A binder for this site on an HTH luxR-type domain-containing protein from Cyanophyceae has to cover a hydrophobic surface shared between a helix and neighbouring strands, while accommodating the charged and polar groups around its rim. All structures and outcomes here are computed, with each effect drawn from a comparison of predicted interfaces and none measured.

Target sequence: MSHATTSVKQQPPNLVVLPSLASPVEPEVLPSDAITADYLAIVFETVLGRIFPSQGLMLLDSQGRLLQSSPKARLLCKTLQGAPDIASGKQGRQPNDQLPREIEKLADYLIESRQLFPGQPVQLQDDIFRSDKTRMQIQAEWIALDAQQASHIVVTLEDLTEVAHQRALFDAFRYRLTPREAEVWELYLQGFSYRQIGKALFITINTVKRHMKSIHVKRTFRAD

Starting minibinder, 82 residues: MAKPFTLDEVEDLLEEALAELRRFNGGDTTKKEEERLVRLFFHFLRRNPEYIRSDDGDSDSVDDILDEIDDLEDFFIRLVSR

In the starting model, the binder's first helix lies along target Val43, Val47, Arg50 and Ile51. Its second helix covers target Phe44 and Leu48 and reaches the strand carrying target Gln139 and Glu141. Every replacement is made in the binder, on the best design so far.

## Step 1: positions 24, 60 and 62

The prediction for p.Phe24Tyr, p.Asp60Ala and p.Val62Ile is a probable wash. Binder Phe24, in a loop, rests on target Ile35 and Tyr39. As the pose shifts, tyrosine instead meets target Ile42 and hydrogen-bonds to target Asp38, apparently an even trade. Binder positions 60 and 62 make no lasting contact, and the starting design stays.

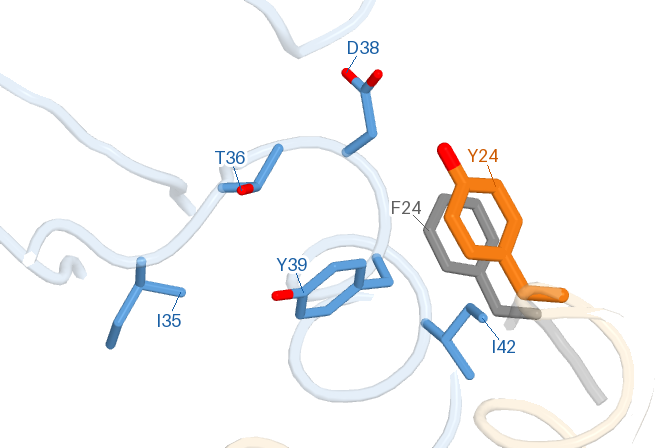
Binder p.Phe24Tyr, with the old side chain gray and the new one orange, beside target Ile35, Asp38, Tyr39 and Ile42 in blue. Only one of the repeated predictions is pictured each time, with dashes for its possible hydrogen bonds; only those that persist from model to model count as bonds in the text.

## Step 2: position 20

In predicted binding, p.Glu20Arg presumably leaves the binder on par with the best design so far. This first-helix side chain moves from target Val43 to target Thr46. Neither partner is charged, which may explain why reversing the charge matters little. The replacement is not kept.

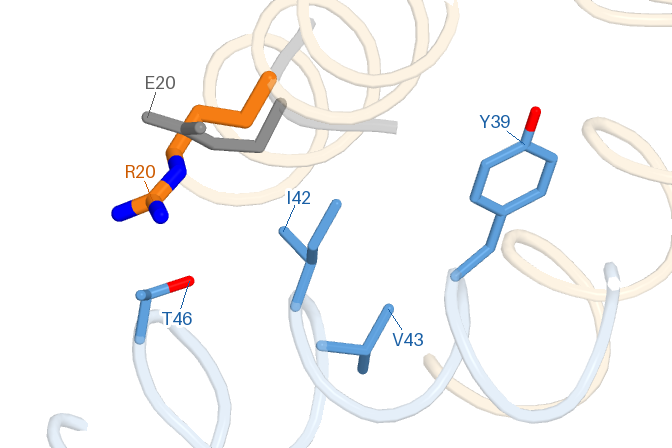
Binder p.Glu20Arg with target Tyr39, Ile42, Val43 and Thr46.

## Step 3: positions 25, 40 and 50

Together, p.Asn25Arg, p.Leu40Tyr and p.Glu50Gln seem to hurt modelled binding. Binder Leu40, on the second helix, sits against target Phe44, whereas tyrosine meets target Leu40, Leu48 and Leu145 in a shifted pose. Binder Gln50 loses the glutamate's salt bridge to target Arg167 and its contact with target Phe170, and binder Arg25 only grazes target Ile35. A hydroxyl among leucines or the missing ion pair could be responsible. All three are dropped.

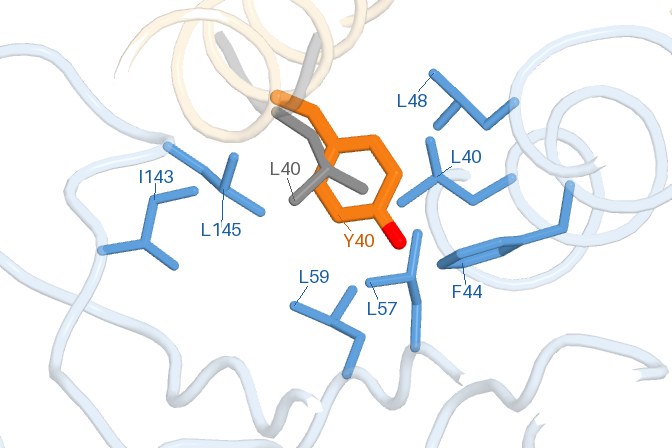
Binder p.Leu40Tyr with target Leu40, Phe44, Leu48 and Leu145.

## Step 4: positions 2, 40 and 43

For p.Ala2Asn, p.Leu40Gly and p.His43Ile, the prediction is a large impairment. The variant cannot be placed reliably, so its contacts are unknown. Glycine removes the side chain that covers target Phe44 and tends to destabilize helices. Isoleucine cannot make the hydrogen bond that binder His43 offers target Glu141. Either loss could matter, and the set is discarded.

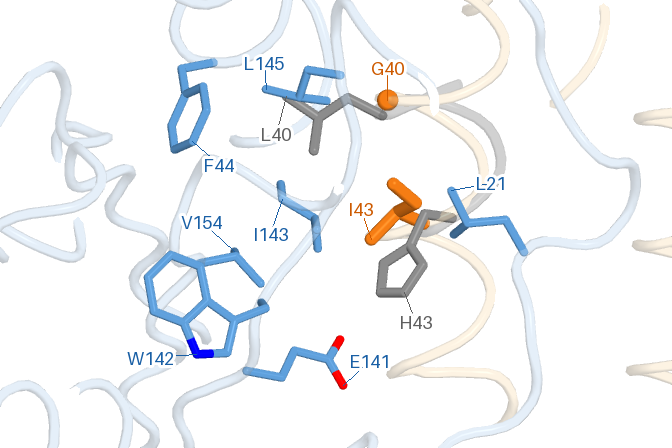
Binder p.His43Ile and p.Leu40Gly with target Phe44, Glu141 and Ile143.

## Step 5: positions 33, 40 and 47

With p.Glu33Asp, p.Leu40Glu and p.Arg47Phe, expected binding is far inferior to that of the best design so far. No dependable pose emerges. In the starting arrangement, glutamate at binder position 40 would bring a charge against target Phe44. Phenylalanine would forfeit binder Arg47's salt bridge to target Glu141 and hydrogen bonds to target Gln139 and Thr156. Both are plausible costs, while binder Glu33 has little contact to lose. None is kept.

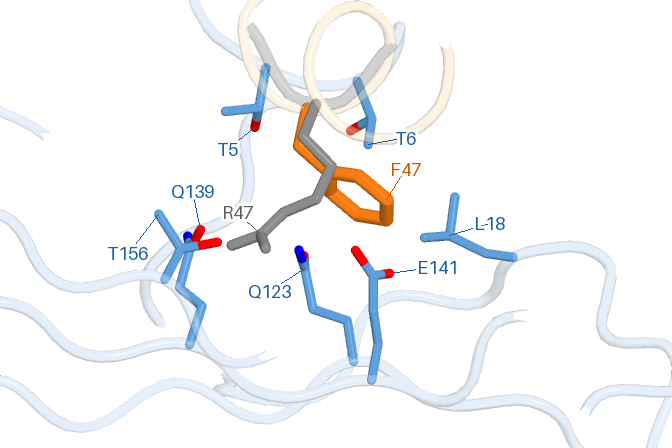
Binder p.Arg47Phe, laid onto the earlier design's pose, with target Gln139, Glu141 and Thr156.

## Step 6: positions 4, 24 and 50

Combining p.Pro4Lys, p.Phe24Leu and p.Glu50Arg seems to do nothing to predicted binding. Binder Leu24 still touches target Tyr39, and binder Lys4 finds no steady partner. Binder Arg50 gives up the contacts with target Arg167 and Phe170 and merely brushes target Glu158, suggesting that this loop's salt bridge is dispensable. The starting design stays.

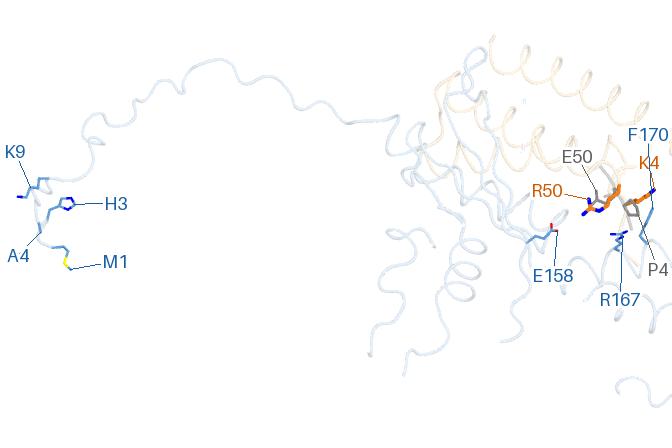
Binder p.Glu50Arg and p.Pro4Lys with target Glu158, Arg167 and Phe170.

## Step 7: positions 36, 40 and 61

A large impairment is predicted for p.Arg36Ala, p.Leu40Lys and p.Ser61Asn. Again the binder has no reliable placement. Alanine cannot reproduce binder Arg36's salt bridge to target Asp146, and lysine would carry a charge toward target Phe44, where shedding water is likely to be costly. Binder Ser61 has no steady contact to lose. The set is dropped.

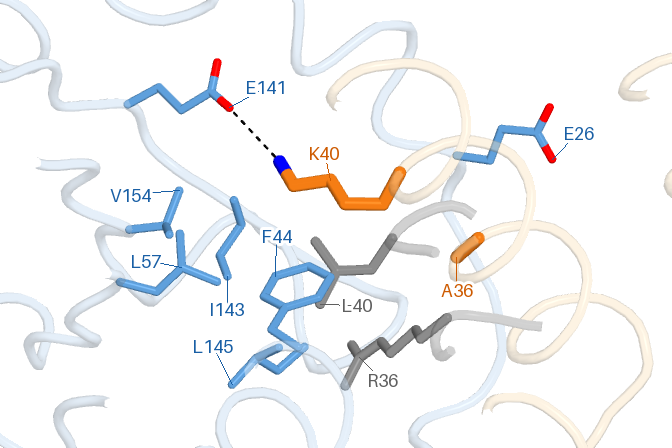
Binder p.Leu40Lys and p.Arg36Ala with target Phe44, Leu57 and Leu145.

## Step 8: position 2

In modelled binding, p.Ala2Pro presumably puts the binder level with the best design so far. Proline gives the N-terminal loop a contact with target Pro53 that alanine lacks. The pose shifts, bringing binder Phe41 onto target Ile51 and taking binder Leu13 off target Val47. The gains and loss may cancel, and alanine stays.

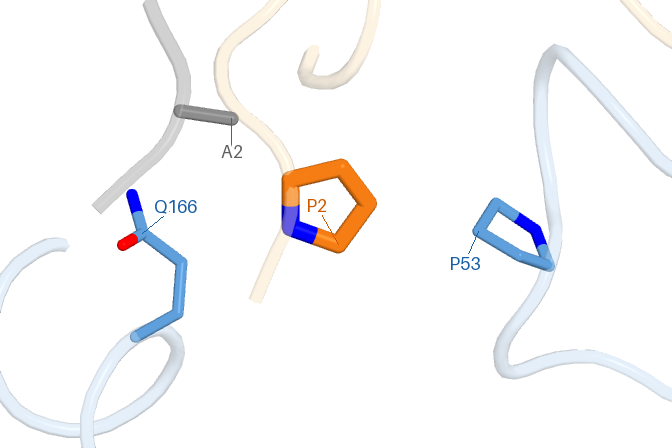
Binder p.Ala2Pro with target Pro53 and Gln166.

## Step 9: positions 2, 13 and 33

The replacements p.Ala2Tyr, p.Leu13Tyr and p.Glu33Leu appear to leave computed binding unchanged. Binder Tyr2 reaches target Pro53, Gln166 and Phe170, while binder Tyr13 keeps the leucine's partners, target Val47, Arg50 and Ile51. Binder Leu33 settles against target Thr36 and Tyr39. The contacts do not explain why this added packing brings no gain, and the set is not kept.

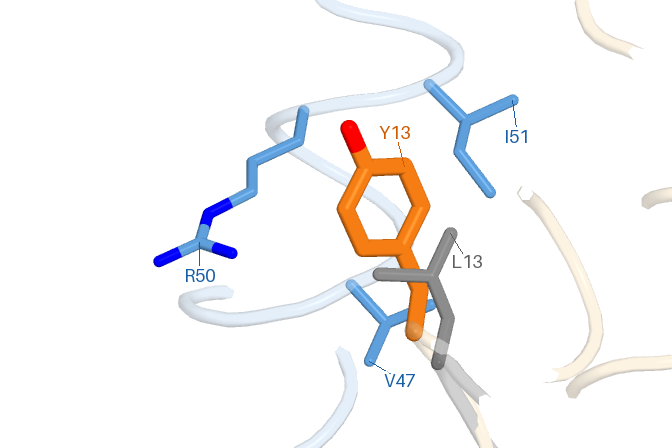
Binder p.Leu13Tyr with target Val47, Arg50 and Ile51.

## Step 10: positions 2, 16 and 36

The prediction for p.Ala2Leu, p.Glu16Ile and p.Arg36Asn is a probable impairment. Binder Ile16 loses the salt bridge to target Arg50, and binder Asn36 loses the one to target Asp146 while staying on target Leu145. Binder Leu2 adds no stable contact. The pose also shifts, parting binder Met1 from target Leu169 and binder Leu13 from target Val47, so the lost charges need not be the cause. All three are discarded.

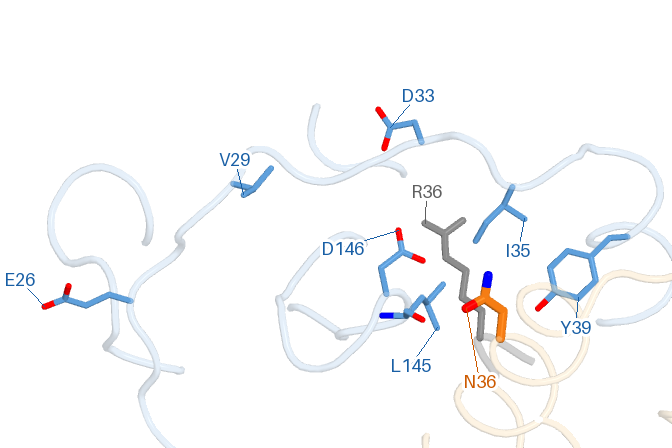
Binder p.Arg36Asn with target Ile35, Leu145 and Asp146.

## Step 11: position 20

With p.Glu20Asp, expected binding is about equal to that of the best design so far. The shorter acid leaves target Val43 and only skims target Ile42 in a shifted pose. Like arginine before it, aspartate suggests that this position contributes little. Glutamate stays.

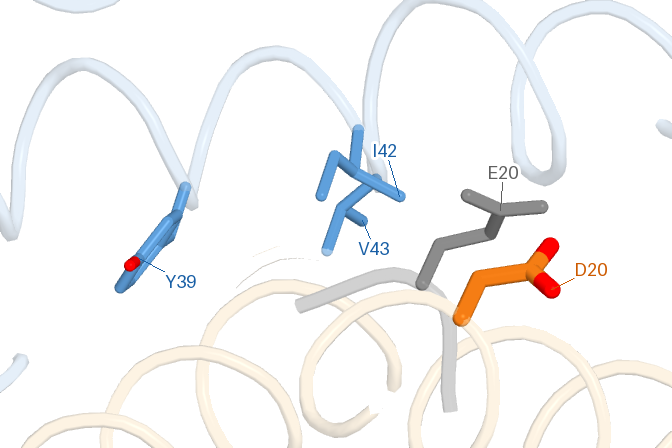
Binder p.Glu20Asp with target Tyr39, Ile42 and Val43.

## Step 12: positions 36, 40 and 60

Together, p.Arg36Phe, p.Leu40Phe and p.Asp60Tyr seem to hurt predicted binding. Binder Phe36 exchanges the salt bridge to target Asp146 for packing against target Leu40 and Leu59. Binder Phe40 keeps target Phe44 and adds target Leu48, Leu59 and Val154, while binder Tyr60 has no steady partner. The pose shifts, perhaps because two rings a helical turn apart crowd the same hydrophobic patch. The set is dropped.

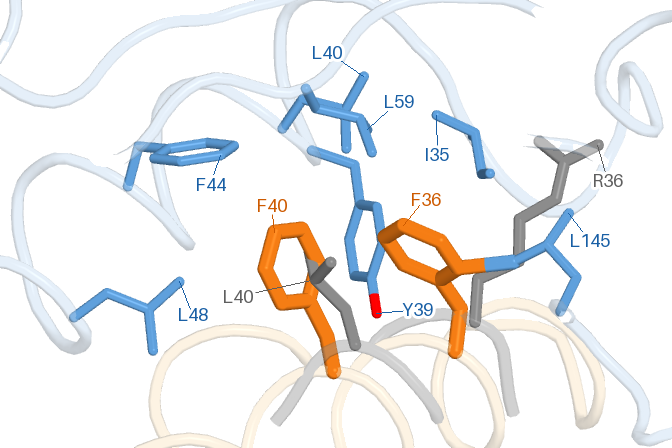
Binder p.Arg36Phe and p.Leu40Phe with target Leu40, Phe44, Leu48, Leu59 and Leu145.

## Step 13: positions 21, 36 and 47

For p.Leu21Ile, p.Arg36Gln and p.Arg47Lys, the prediction is a large improvement. On the first helix, binder Ile21 packs against target Tyr39 and Ile42, where leucine hardly reaches the tyrosine. Binder Gln36 loses the salt bridge to target Asp146 but touches target Ile35 as well as Leu145. Binder Lys47 retains the bonds to target Gln139 and Glu141 and releases target Thr156.

In the shifted pose, binder Glu33 hydrogen-bonds to the backbone of target Thr36, and binder Glu16 loses its salt bridge to target Arg50. A closer fit around the start of the target helix may outweigh the lost ion pairs, though no single replacement can be credited. All three are carried forward.

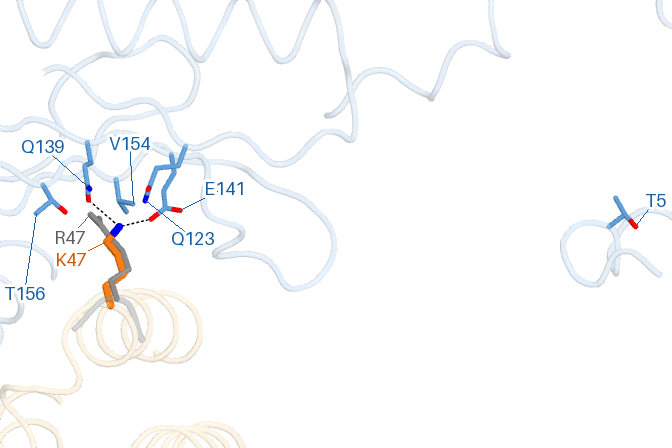
Binder p.Arg47Lys with target Gln139, Glu141 and Thr156.

## Step 14: position 5

In computed binding, p.Phe5Tyr presumably leaves the binder on par with the best design so far. Either ring on this loop lies against target Arg50 and Ile51, and the hydroxyl gains no partner on the target. Phenylalanine stays.

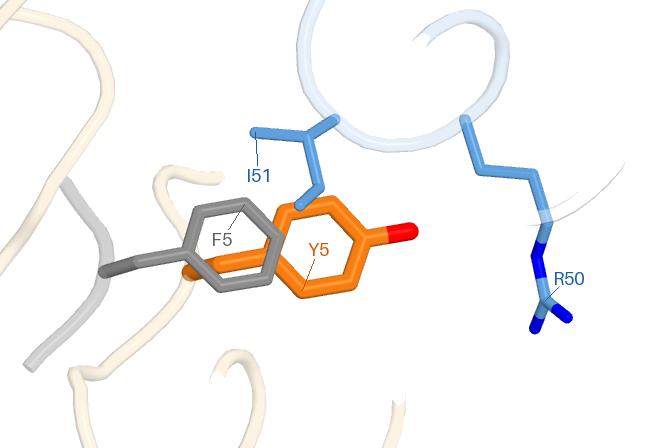
Binder p.Phe5Tyr with target Arg50 and Ile51.

## Step 15: position 2

The p.Ala2Gln replacement seems to make no difference to modelled binding. Glutamine turns a glancing contact with target Pro53 into fuller packing, and binder Met1 gains target Phe170. As with proline earlier, added contact at this terminus appears to count for little. Alanine stays.

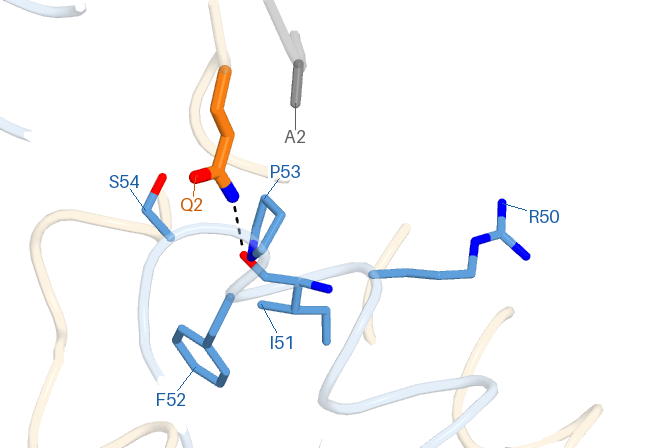
Binder p.Ala2Gln with target Phe52, Pro53 and Ser54.

## Step 16: position 33

A probable impairment is predicted for p.Glu33Thr. Binder Glu33, on the second helix, hydrogen-bonds to target Thr36, including its backbone, and leans on target Tyr39. Threonine keeps only the tyrosine contact, probably for lack of reach, and binder Met1 loses target Gln166. Either loss may contribute in this design, and glutamate stays.

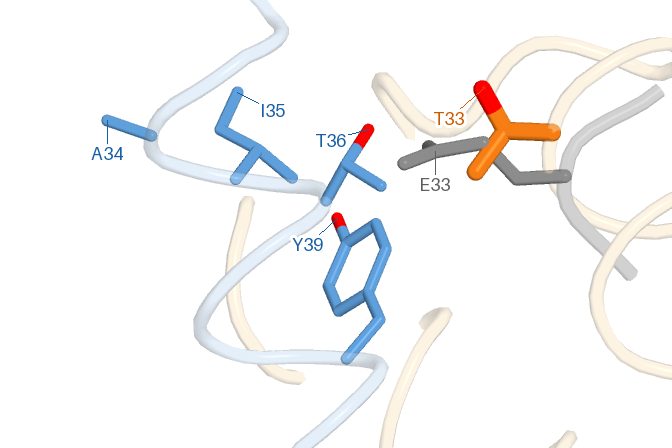
Binder p.Glu33Thr with target Thr36 and Tyr39.

## Step 17: position 41

In predicted binding, p.Phe41Met presumably makes the binder superior to the best design so far. Phenylalanine on the second helix contacts target Val47, Leu48 and Ile51, whereas methionine lies on target Val43 and Val47. Nearby, binder Phe44 leaves target Phe44 and gains target Phe52. A flexible, unbranched side chain may follow the target helix more easily and let the neighbouring ring settle. The replacement is carried forward.

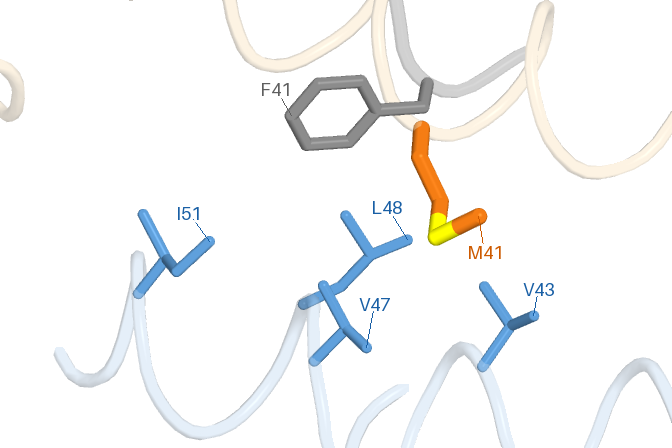
Binder p.Phe41Met with target Val43, Val47, Leu48 and Ile51.

## Step 18: position 33

Repeated with binder Met41 in place, p.Glu33Thr seems to do nothing to computed binding. The hydrogen bonds to target Thr36 disappear again, the contact with target Tyr39 remains, and binder Arg39 comes off target Leu145. The contacts do not explain the milder result, but the value of those bonds appears to depend on the surrounding design. Glutamate stays.

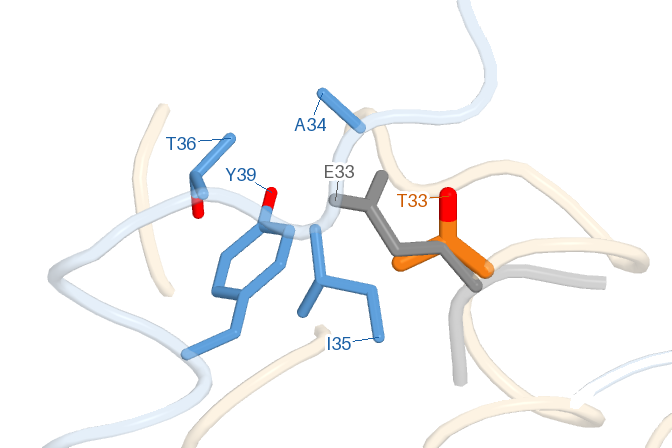
Binder p.Glu33Thr with target Ala34, Ile35, Thr36 and Tyr39.

## The resulting design

The best design overall comes from step 17 and carries p.Leu21Ile, p.Arg36Gln, p.Phe41Met and p.Arg47Lys. Its interface is confidently modelled, and it is predicted to bind far better than the start.

Final sequence: MAKPFTLDEVEDLLEEALAEIRRFNGGDTTKKEEEQLVRLMFHFLRKNPEYIRSDDGDSDSVDDILDEIDDLEDFFIRLVSR

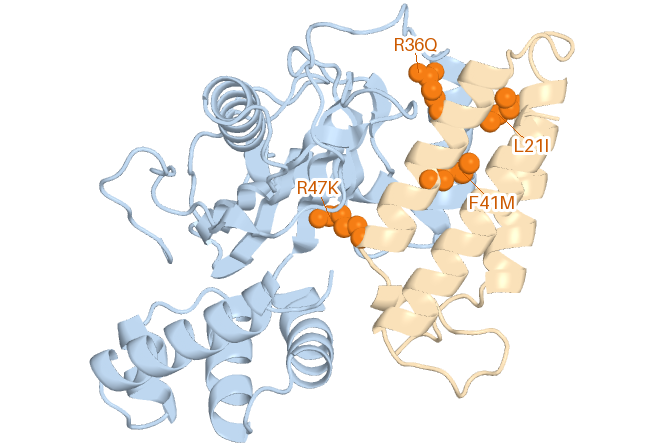
The final complex, with the target pale blue, the binder pale orange and the side chains that differ from the start as orange spheres.

## What the predictions favor

The predictions favor a hydrophobic face on the second helix, with binder Leu37, Leu40, Met41, Phe44 and Leu45 covering the target from Tyr39 to Phe52 and the adjoining strands. Flexible methionine at binder position 41 is the only gain traced to a single replacement. Leucine is the safest choice at binder position 40: variants with an aromatic there fare worse, and those with glycine or a charge far worse, although each also carries other replacements.

At the rim, the favored design sets binder His43 and a positive Lys47 against target Glu141, a branched Ile21 against target Tyr39 and Ile42, and a neutral Gln36 by target Ile35 and Leu145. Binder Glu33 is worth retaining, though its benefit varies. Binder positions 2, 5, 20 and 24 tolerate change without gain, and the salt bridges to target Arg50, Asp146 and Arg167 appear expendable. The models argue against putting charge, a cavity or extra aromatic bulk in the centre of the hydrophobic face, and against assuming that more contact means a better fit.